The starting design was a nanobody modelled against a muconolactone isomerase domain-containing protein from Bacteroidota. Its pose and every effect on binding described here came from computation, with nothing measured at the bench.

Target sequence: MSEFLLNSELLDAKGKDFMQLVSNQRTYIDEMIMDGKVTSYAISIDRTKLWAVIVAQSESDAVNIIANFPIIDYMQFELHELLFHNSAQDLVSHISLN

Starting nanobody: EVQLVESGGGLVQPGGSLRLSCAASGVTSSNYRQGWFRQAPGKGREFVATHVATDRVDRTNYADSVKGRFTISRDNAGNSVYLQMNSLRAEDTAVYYCLFEEFLLGGTTREKTYWGQGTQVTVSS

Structure prediction before any mutation:
């Protein structure tokens, strides 16, 4: 398993069509978090940027997760494979017996 | 390098039809997004229609304002994309931009996004 940083710009993210997809996007991301496929997810306050960390076997698997985003049509993105990723959620997920 | 050439814009009466074409050259990816955005005077660029293709995704999406009237299509190689616009309305008046985005796979996935120069569509009596 590898971790991939999703760095993206959102287009037309204040329009009616985009706003109608927000609930679907939230549901999809919640499912991916529950499945361990997304470990971080953030959108900028002005809704011009979206960031995430994707857990996948390969770049291709990561692209397929992103391609299924309800809001994919409003995104331009880059992926970067990560050497490591630490977050506050790591403490909950990595609280383990040594 | 990918280059995009749009054509097919023009002046048309309400209720009329136009077909936009976008020819892409230099395309090498099998993982991509193609489609159309538009920009009316004084407004931002808005989503119209796209096709997303990967090894597991094959999906076409439309903005609600054009659904049922516009149809995106492409040739088998994915090098050209078309927008069939039927039942045109004054609100469809805009510059239409072709979009092509390569999902590059090969160590680091990096989206490459290319825009055409735009083609004017004017719907007026």
């Amino acid at each position: 398993m590898s971790e991939f940083l999703l760095n993206s710009e959102l287009l037309d993210a204040k329009g009616k069509d985009f706003m109608q997809l927000v609930s679907n996007q939230r549901t999809y991301i919640d499912e991916m978090i529950m499945d361990g496929k997304v470990t971080s997810y953030a959108i900028s306050i002005d809704r011009t940027k979206l960031w995430a960390v994707i857990v996948a076997q390969s770049e291709s698997d990561a692209v397929n997760i992103i391609a299924n985003f309800p809001i994919i049509d409003y995104m331009q993105f880059e992926l970067h494979e990560l050497l490591f990723h630490n977050s506050a959620q790591d403490l909950v997920s990595h609280i383990s017996l040594n | 390098e990918v280059q995009l050439v749009e054509s097919g814009g023009g002046l048309v009466q309400p209720g009329g039809s136009l077909r936009l074409s976008c020819a892409a050259s230099g395309v090498t990816s099998s993982n991509y997004r193609q489609g159309w955005f538009r920009q009316a005077p004084g407004k931002g660029r808005e989503f119209v229609a796209t096709h997303v293709a990967t090894d597991r995704v094959d999906r076409t999406n439309y903005a609600d304002s054009v659904k049922g009237r516009f149809t995106i299509s492409r040739d088998n190689a994915g090098n050209s994309v078309y927008l069939q616009m039927n039942s045109l309305r004054a609100e469809d008046t805009a510059v239409y931009y072709c979009l092509f985005e390569e999902f590059l796979l090969g160590g680091t996935t990096r989206e490459k996004t290319y825009w055409g120069q735009g083609t004017q569509v004017t719907v007026s009596s």

With each chain numbered sequentially, the binder's CDR2 lay along a target helix, touching D61, N64, A67 and N68. R33 of CDR1 and the framework's F47 and N61 met the target's loop around D73. CDR3 reached from the helix, at E59, S60 and V63, to a target strand, where the binder's T109 paired backbone to backbone with L79.

The first variant, R33L, was predicted to impair binding. The binder's arginine had donated hydrogen bonds to the target backbone at I72, D73 and M75. Leucine is shorter and has no side-chain donor, which may explain why the variant found no reliable pose. The starting design was kept.

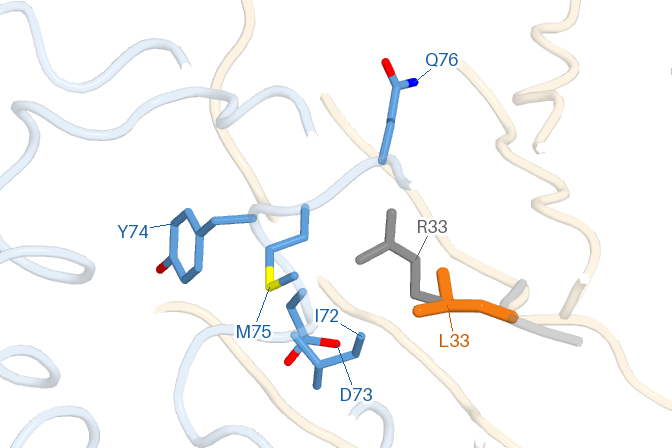
R33L overlaid on the earlier pose near target I72 to Q76, with the old side chain gray, the new one orange and target residues blue. Here and below, any dashes link polar atoms that lie close in one sampled model; the text goes by what most predictions agree on, which may be fewer bonds.

T54D+R56Y+L105I was also predicted to impair binding and was dropped. In CDR2, T54 had hydrogen-bonded to the target's N64 and R56 had formed a salt bridge with D61, while L105 in CDR3 had rested against E59 and S60. No convincing complex emerged. Removing a positive charge and adding a negative one near an acidic helix could have been costly, but the mutations' effects could not be separated.

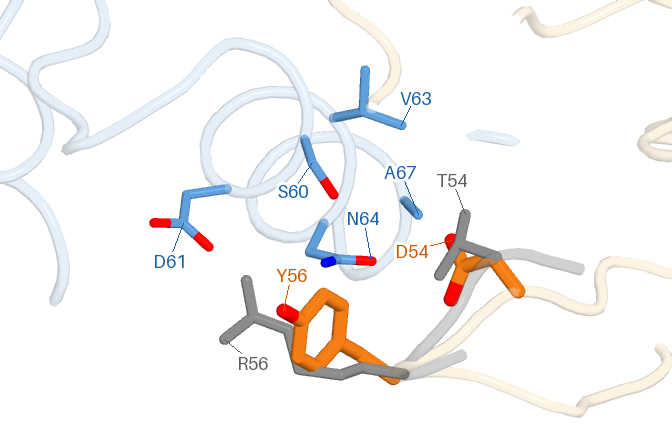
R56Y and T54D overlaid on the earlier pose, beside target S60, D61, V63, N64 and A67.

V57I, in CDR2, was predicted to improve binding. Valine had touched the target's A67, and isoleucine kept that contact while also reaching N64. The extra carbon probably covered a little more of the helix without changing the side chain's branched, nonpolar character. This became the best design so far, on which the following variants were built.

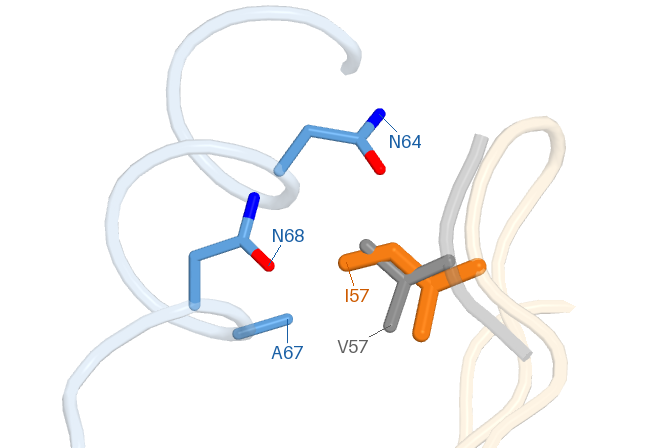
V57I beside target N64, A67 and N68.

Next door, R56A was predicted to impair binding. Arginine had both paired with the target's D61 and lain against N64, and alanine has neither the charge nor the reach for that. The binder's placement became uncertain, and R56 stayed.

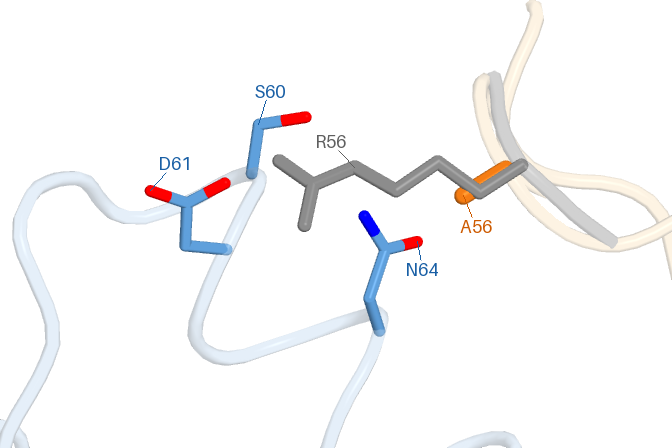
R56A with target S60, D61 and N64.

R33I+T54V+R56I was predicted to impair binding severely. It put nonpolar side chains in place of R33, bonded to the target backbone at D73 and M75, T54, bonded to N64, and R56, paired with D61. No dependable pose remained, plausibly because polar anchors on both the loop and the helix went at once. The variant was discarded.

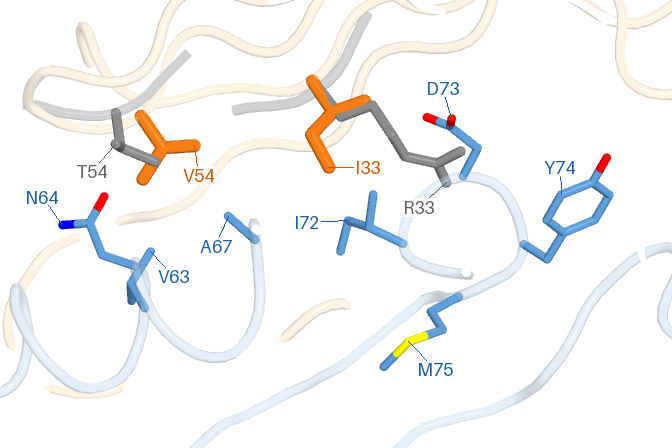
R33I and T54V overlaid on the earlier pose, with target V63, N64, A67 and I72 to M75.

With R56Q, the prediction was again a large impairment of binding. Glutamine is fairly long and can form hydrogen bonds, but it cannot replace a salt bridge to the target's D61, and the complex could not be modelled convincingly. Alongside the alanine result, this suggested that polarity alone was insufficient and that arginine's charge or full length mattered.

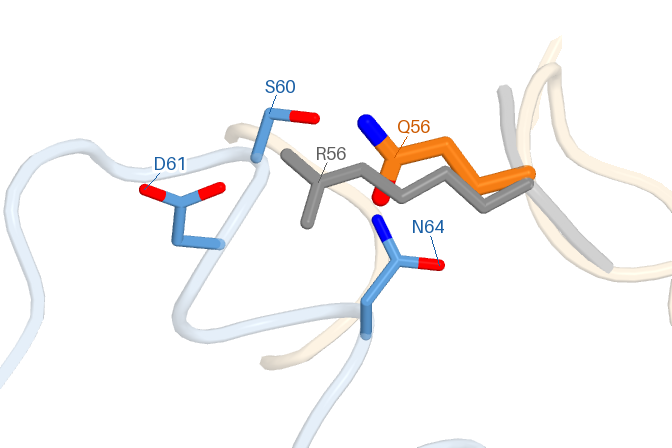
R56Q overlaid on the earlier pose, near target S60, D61 and N64.

R33I+T54V+E101T was predicted to impair binding greatly as well. Besides removing R33's bonds to the target backbone and T54's bond to N64, it shortened E101 in CDR3, which in the best design so far hydrogen-bonded to the backbone of F77. The variant had no clear pose and was set aside, with no way to single out a culprit.

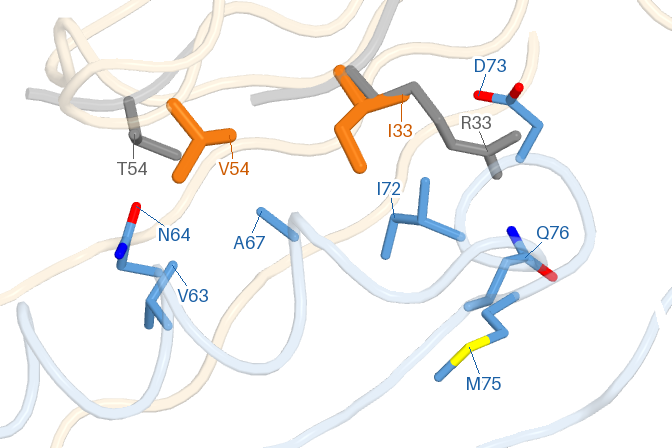
R33I and T54V among target V63, N64, A67, I72, D73, M75 and Q76.

E101Y was predicted to impair binding sharply. The glutamate's hydrogen bond to the target's F77 backbone gave way to a large, rigid ring, and the binder no longer settled reliably. The ring may have been hard to fit against the strand, although without a trustworthy structure that remained a guess. E101 was retained.

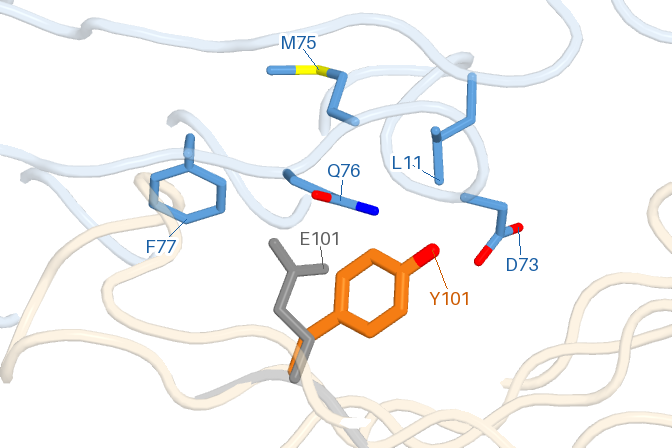
E101Y overlaid on the earlier pose, with target L11, D73, M75, Q76 and F77.

Further along CDR3, F103I was predicted to impair binding substantially. Phenylalanine had packed between V63 on the target's helix and F77 on its strand. Isoleucine is also hydrophobic, yet it gave no credible pose, suggesting that this patch needed the reach and flat face of the ring. F103 stayed.

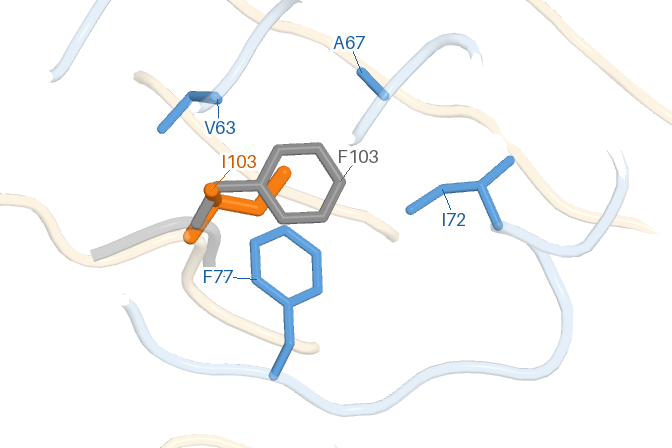
F103I with target V63, A67, I72 and F77.

On its own, T54V was predicted to impair binding. Valine has nearly the shape of threonine but lacks the hydroxyl, and it exchanged the hydrogen bond to the target's N64 for packing on V63. The binder's R56 also lost its contacts with D61 and N64. New packing by D55 on N64, E101 on F77 and W115 on Q76 apparently did not compensate, so threonine remained.

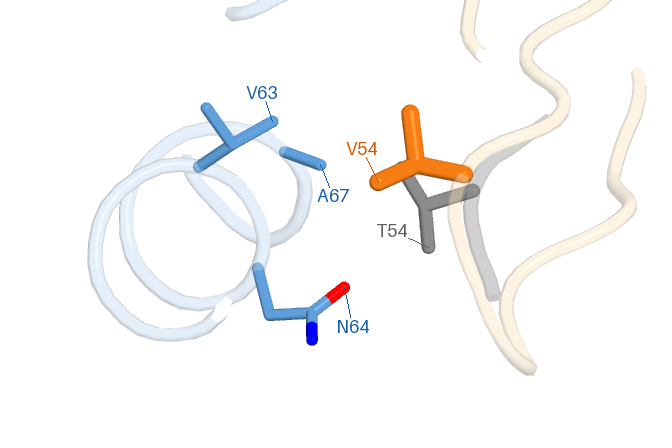
T54V beside target V63, N64 and A67.

E111T, in CDR3, was predicted to improve binding. E111 had touched the target's F77 at the start, but in the best design so far it had no lasting contact. Threonine packed on F77, while the binder's E101 gained packing there too and W115 gained a hydrogen bond to Q76. A short, neutral side chain that favors strands may have suited this spot next to the acidic E78. The best design so far now carried V57I+E111T.

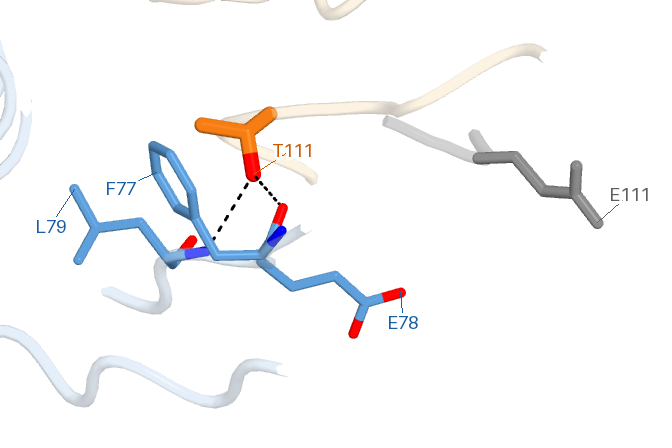
E111T with the old binder overlaid on the new pose, beside target F77, E78 and L79.

On that background, R33M+T50N+E101L was predicted to impair binding. M33 packed on the target's D73 in place of arginine's hydrogen bond to the M75 backbone. N50, in CDR2, added a hydrogen bond to threonine's packing on D73, and L101 touched I72 where glutamate had engaged F77. The framework shifted too: F37 moved from the target's L11 to D73 and Y74, E46 and F47 lost D12, and E46 came near the like-charged D17. Losing R33 fitted the earlier pattern, but no mutation was isolated and none was kept.

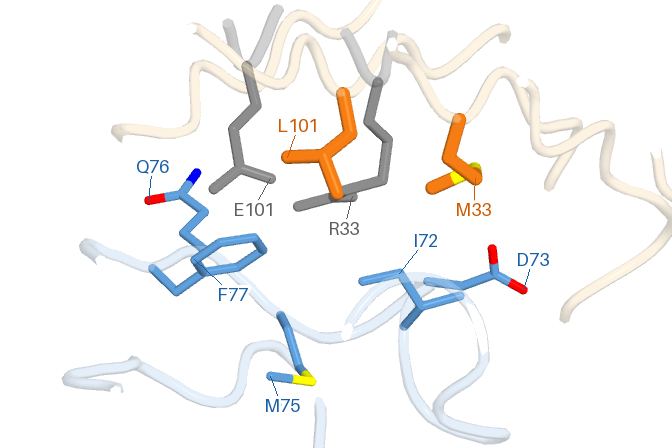
R33M and E101L with target I72, D73, M75, Q76 and F77.

R56A, now alongside T111, was again predicted to impair binding. This time a pose held, showing the D61 salt bridge gone and alanine only grazing the target's N64. The binder's I57 picked up packing on N64, which seemed a poor substitute, and arginine stayed.

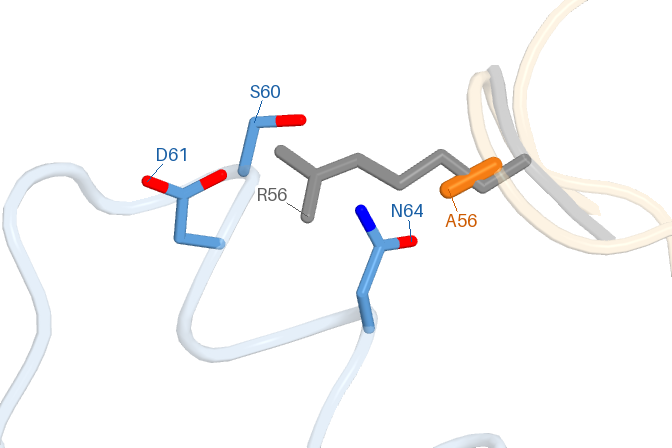
R56A near target S60, D61 and N64.

T54V also returned, and here it was predicted to impair binding heavily. Without the hydroxyl that bonded to the target's N64, no stable placement was found. The size of the penalty depended on the background, but its direction did not, which pointed to that hydroxyl as worth keeping.

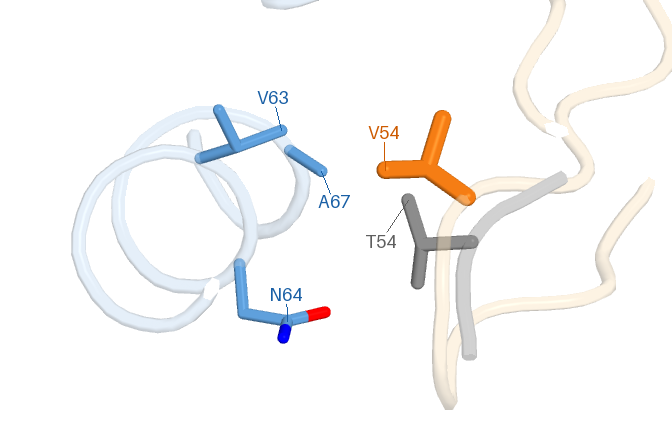
T54V with target V63, N64 and A67.

A large impairment of binding was predicted for R59Y. This CDR2 arginine had hydrogen-bonded to the backbone of the target's A67, near the end of the helix, where exposed carbonyls tend to welcome a positive donor. The stiffer, neutral tyrosine probably could not take over that role. Its pose was unreliable, and R59 remained.

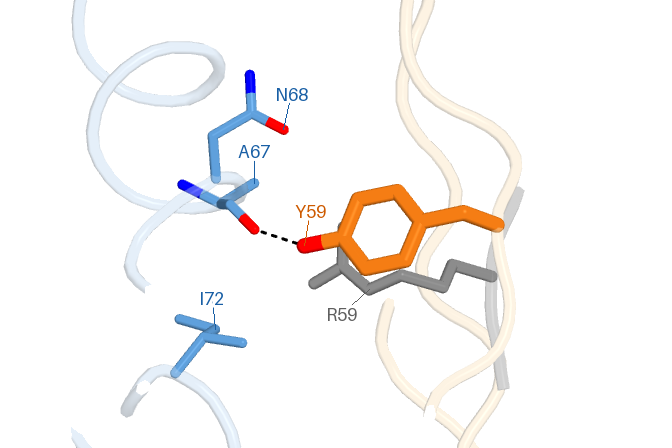
R59Y beside target A67, N68 and I72.

T54P was predicted to impair binding markedly and was rejected. Like valine, proline could not supply threonine's hydrogen bond to the target's N64, and its ring may also have strained the CDR2 backbone. The complex was left poorly defined.

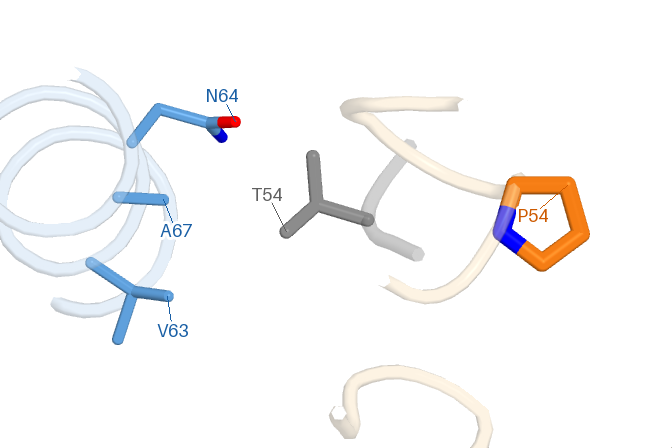
T54P overlaid on the earlier pose, near target V63, N64 and A67.

At the neighboring position, D55L was predicted to impair binding severely. The aspartate had also hydrogen-bonded to the target's N64, whose amide can both donate and accept. Leucine offers it no polar partner, a likely reason that no convincing pose formed. D55 was kept.

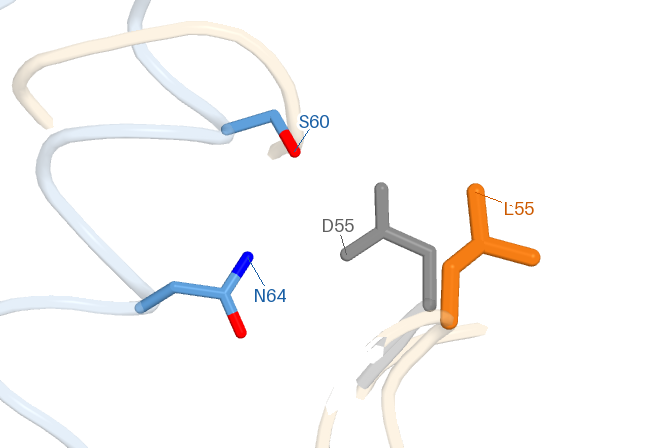
D55L overlaid on the earlier pose, with target S60 and N64.

R33Y, too, was predicted to impair binding by a wide margin. In the best design so far, arginine bonded to the target's M75 backbone, and with tyrosine the binder could not be placed with any certainty. Even a large side chain with a hydroxyl seemed unable to replace a flexible, positive donor beside the acidic D73, so R33 stayed.

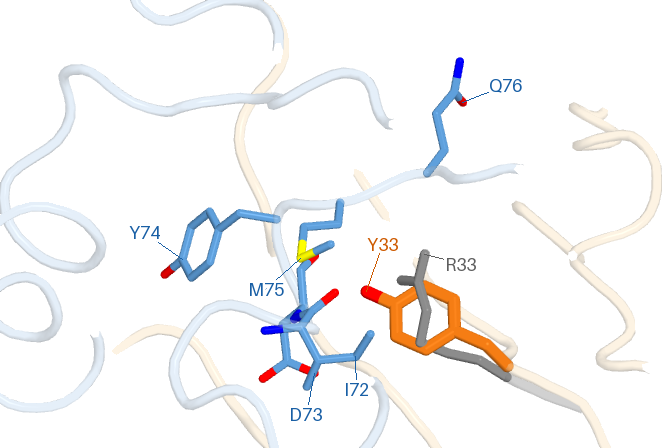
R33Y overlaid on the earlier pose, beside target I72 to Q76.

N31F+E101V+L105F was predicted to improve binding greatly. In CDR1, N31 had made no persistent contact, whereas F31 packed on the target's S60 and V63. L105 had by now only brushed E59, whereas F105 covered E59, S60 and V63. V101 gave up the glutamate's contacts with F77 and made no steady ones of its own. Elsewhere, R33 gained a salt bridge to D73, and the framework's R45 packed against D12 and formed a salt bridge with it, while F37 lost L11 and E46 and F47 lost D12.

Aromatic cover over the start of the helix was an appealing explanation, but the mutations came together and none could claim the gain. The result did show that E101's hydrogen bond was dispensable in this setting, so the trouble with Y101 may have been its bulk. All three mutations were carried forward.

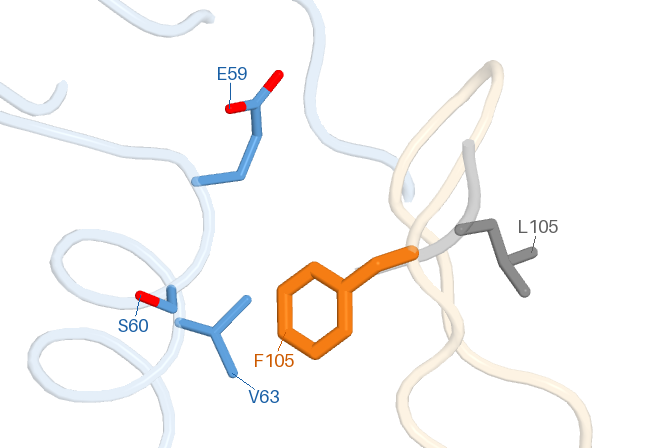
L105F against target E59, S60 and V63.

The best design overall was therefore N31F+V57I+E101V+L105F+E111T, with a confidently modelled interface and predicted binding far better than at the start.

Final nanobody: EVQLVESGGGLVQPGGSLRLSCAASGVTSSFYRQGWFRQAPGKGREFVATHVATDRIDRTNYADSVKGRFTISRDNAGNSVYLQMNSLRAEDTAVYYCLFVEFLFGGTTRTKTYWGQGTQVTVSS

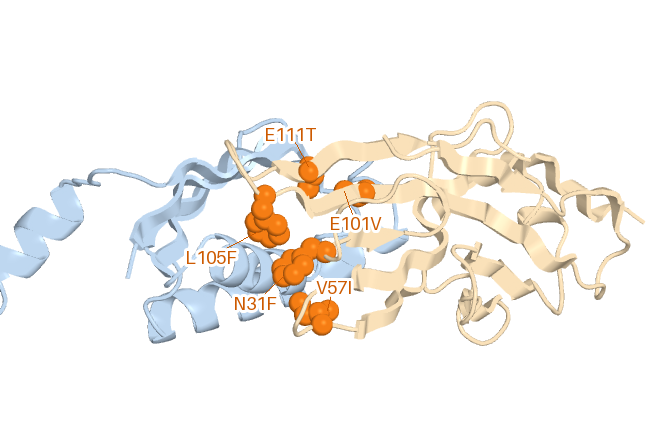
The whole final complex, with the target pale blue, the binder pale orange and side chains that differ from the start as orange spheres.

For this target, the predictions favored a binder that combined polar anchors with well-fitted nonpolar packing. Arginine was preferred at binder position 33 for the target's D73 and nearby backbone, at 56 for D61, and at 59 for the helix end at A67. The target's N64 called for short hydrogen-bonding partners, T54 and D55, with isoleucine at 57 lying on the helix beside them.

The patch formed by the target's V63 and F77 favored an aromatic ring at binder position 103. Phenylalanines at 31 and 105 extended that cover toward E59 and S60, though they were supported only as a set with V101. Along the target's strand, a small, neutral threonine was preferred at 111, where it ended up pairing backbone to backbone with F77 as T109 did with L79.

The predictions argued against neutral replacements for those arginines, nonpolar residues at 54 or 55, a smaller aliphatic side chain at 103 and tyrosine at 101. Added hydrophobic bulk fared best where it covered more of the helix and left the polar anchors at 33, 54, 55, 56 and 59 in place.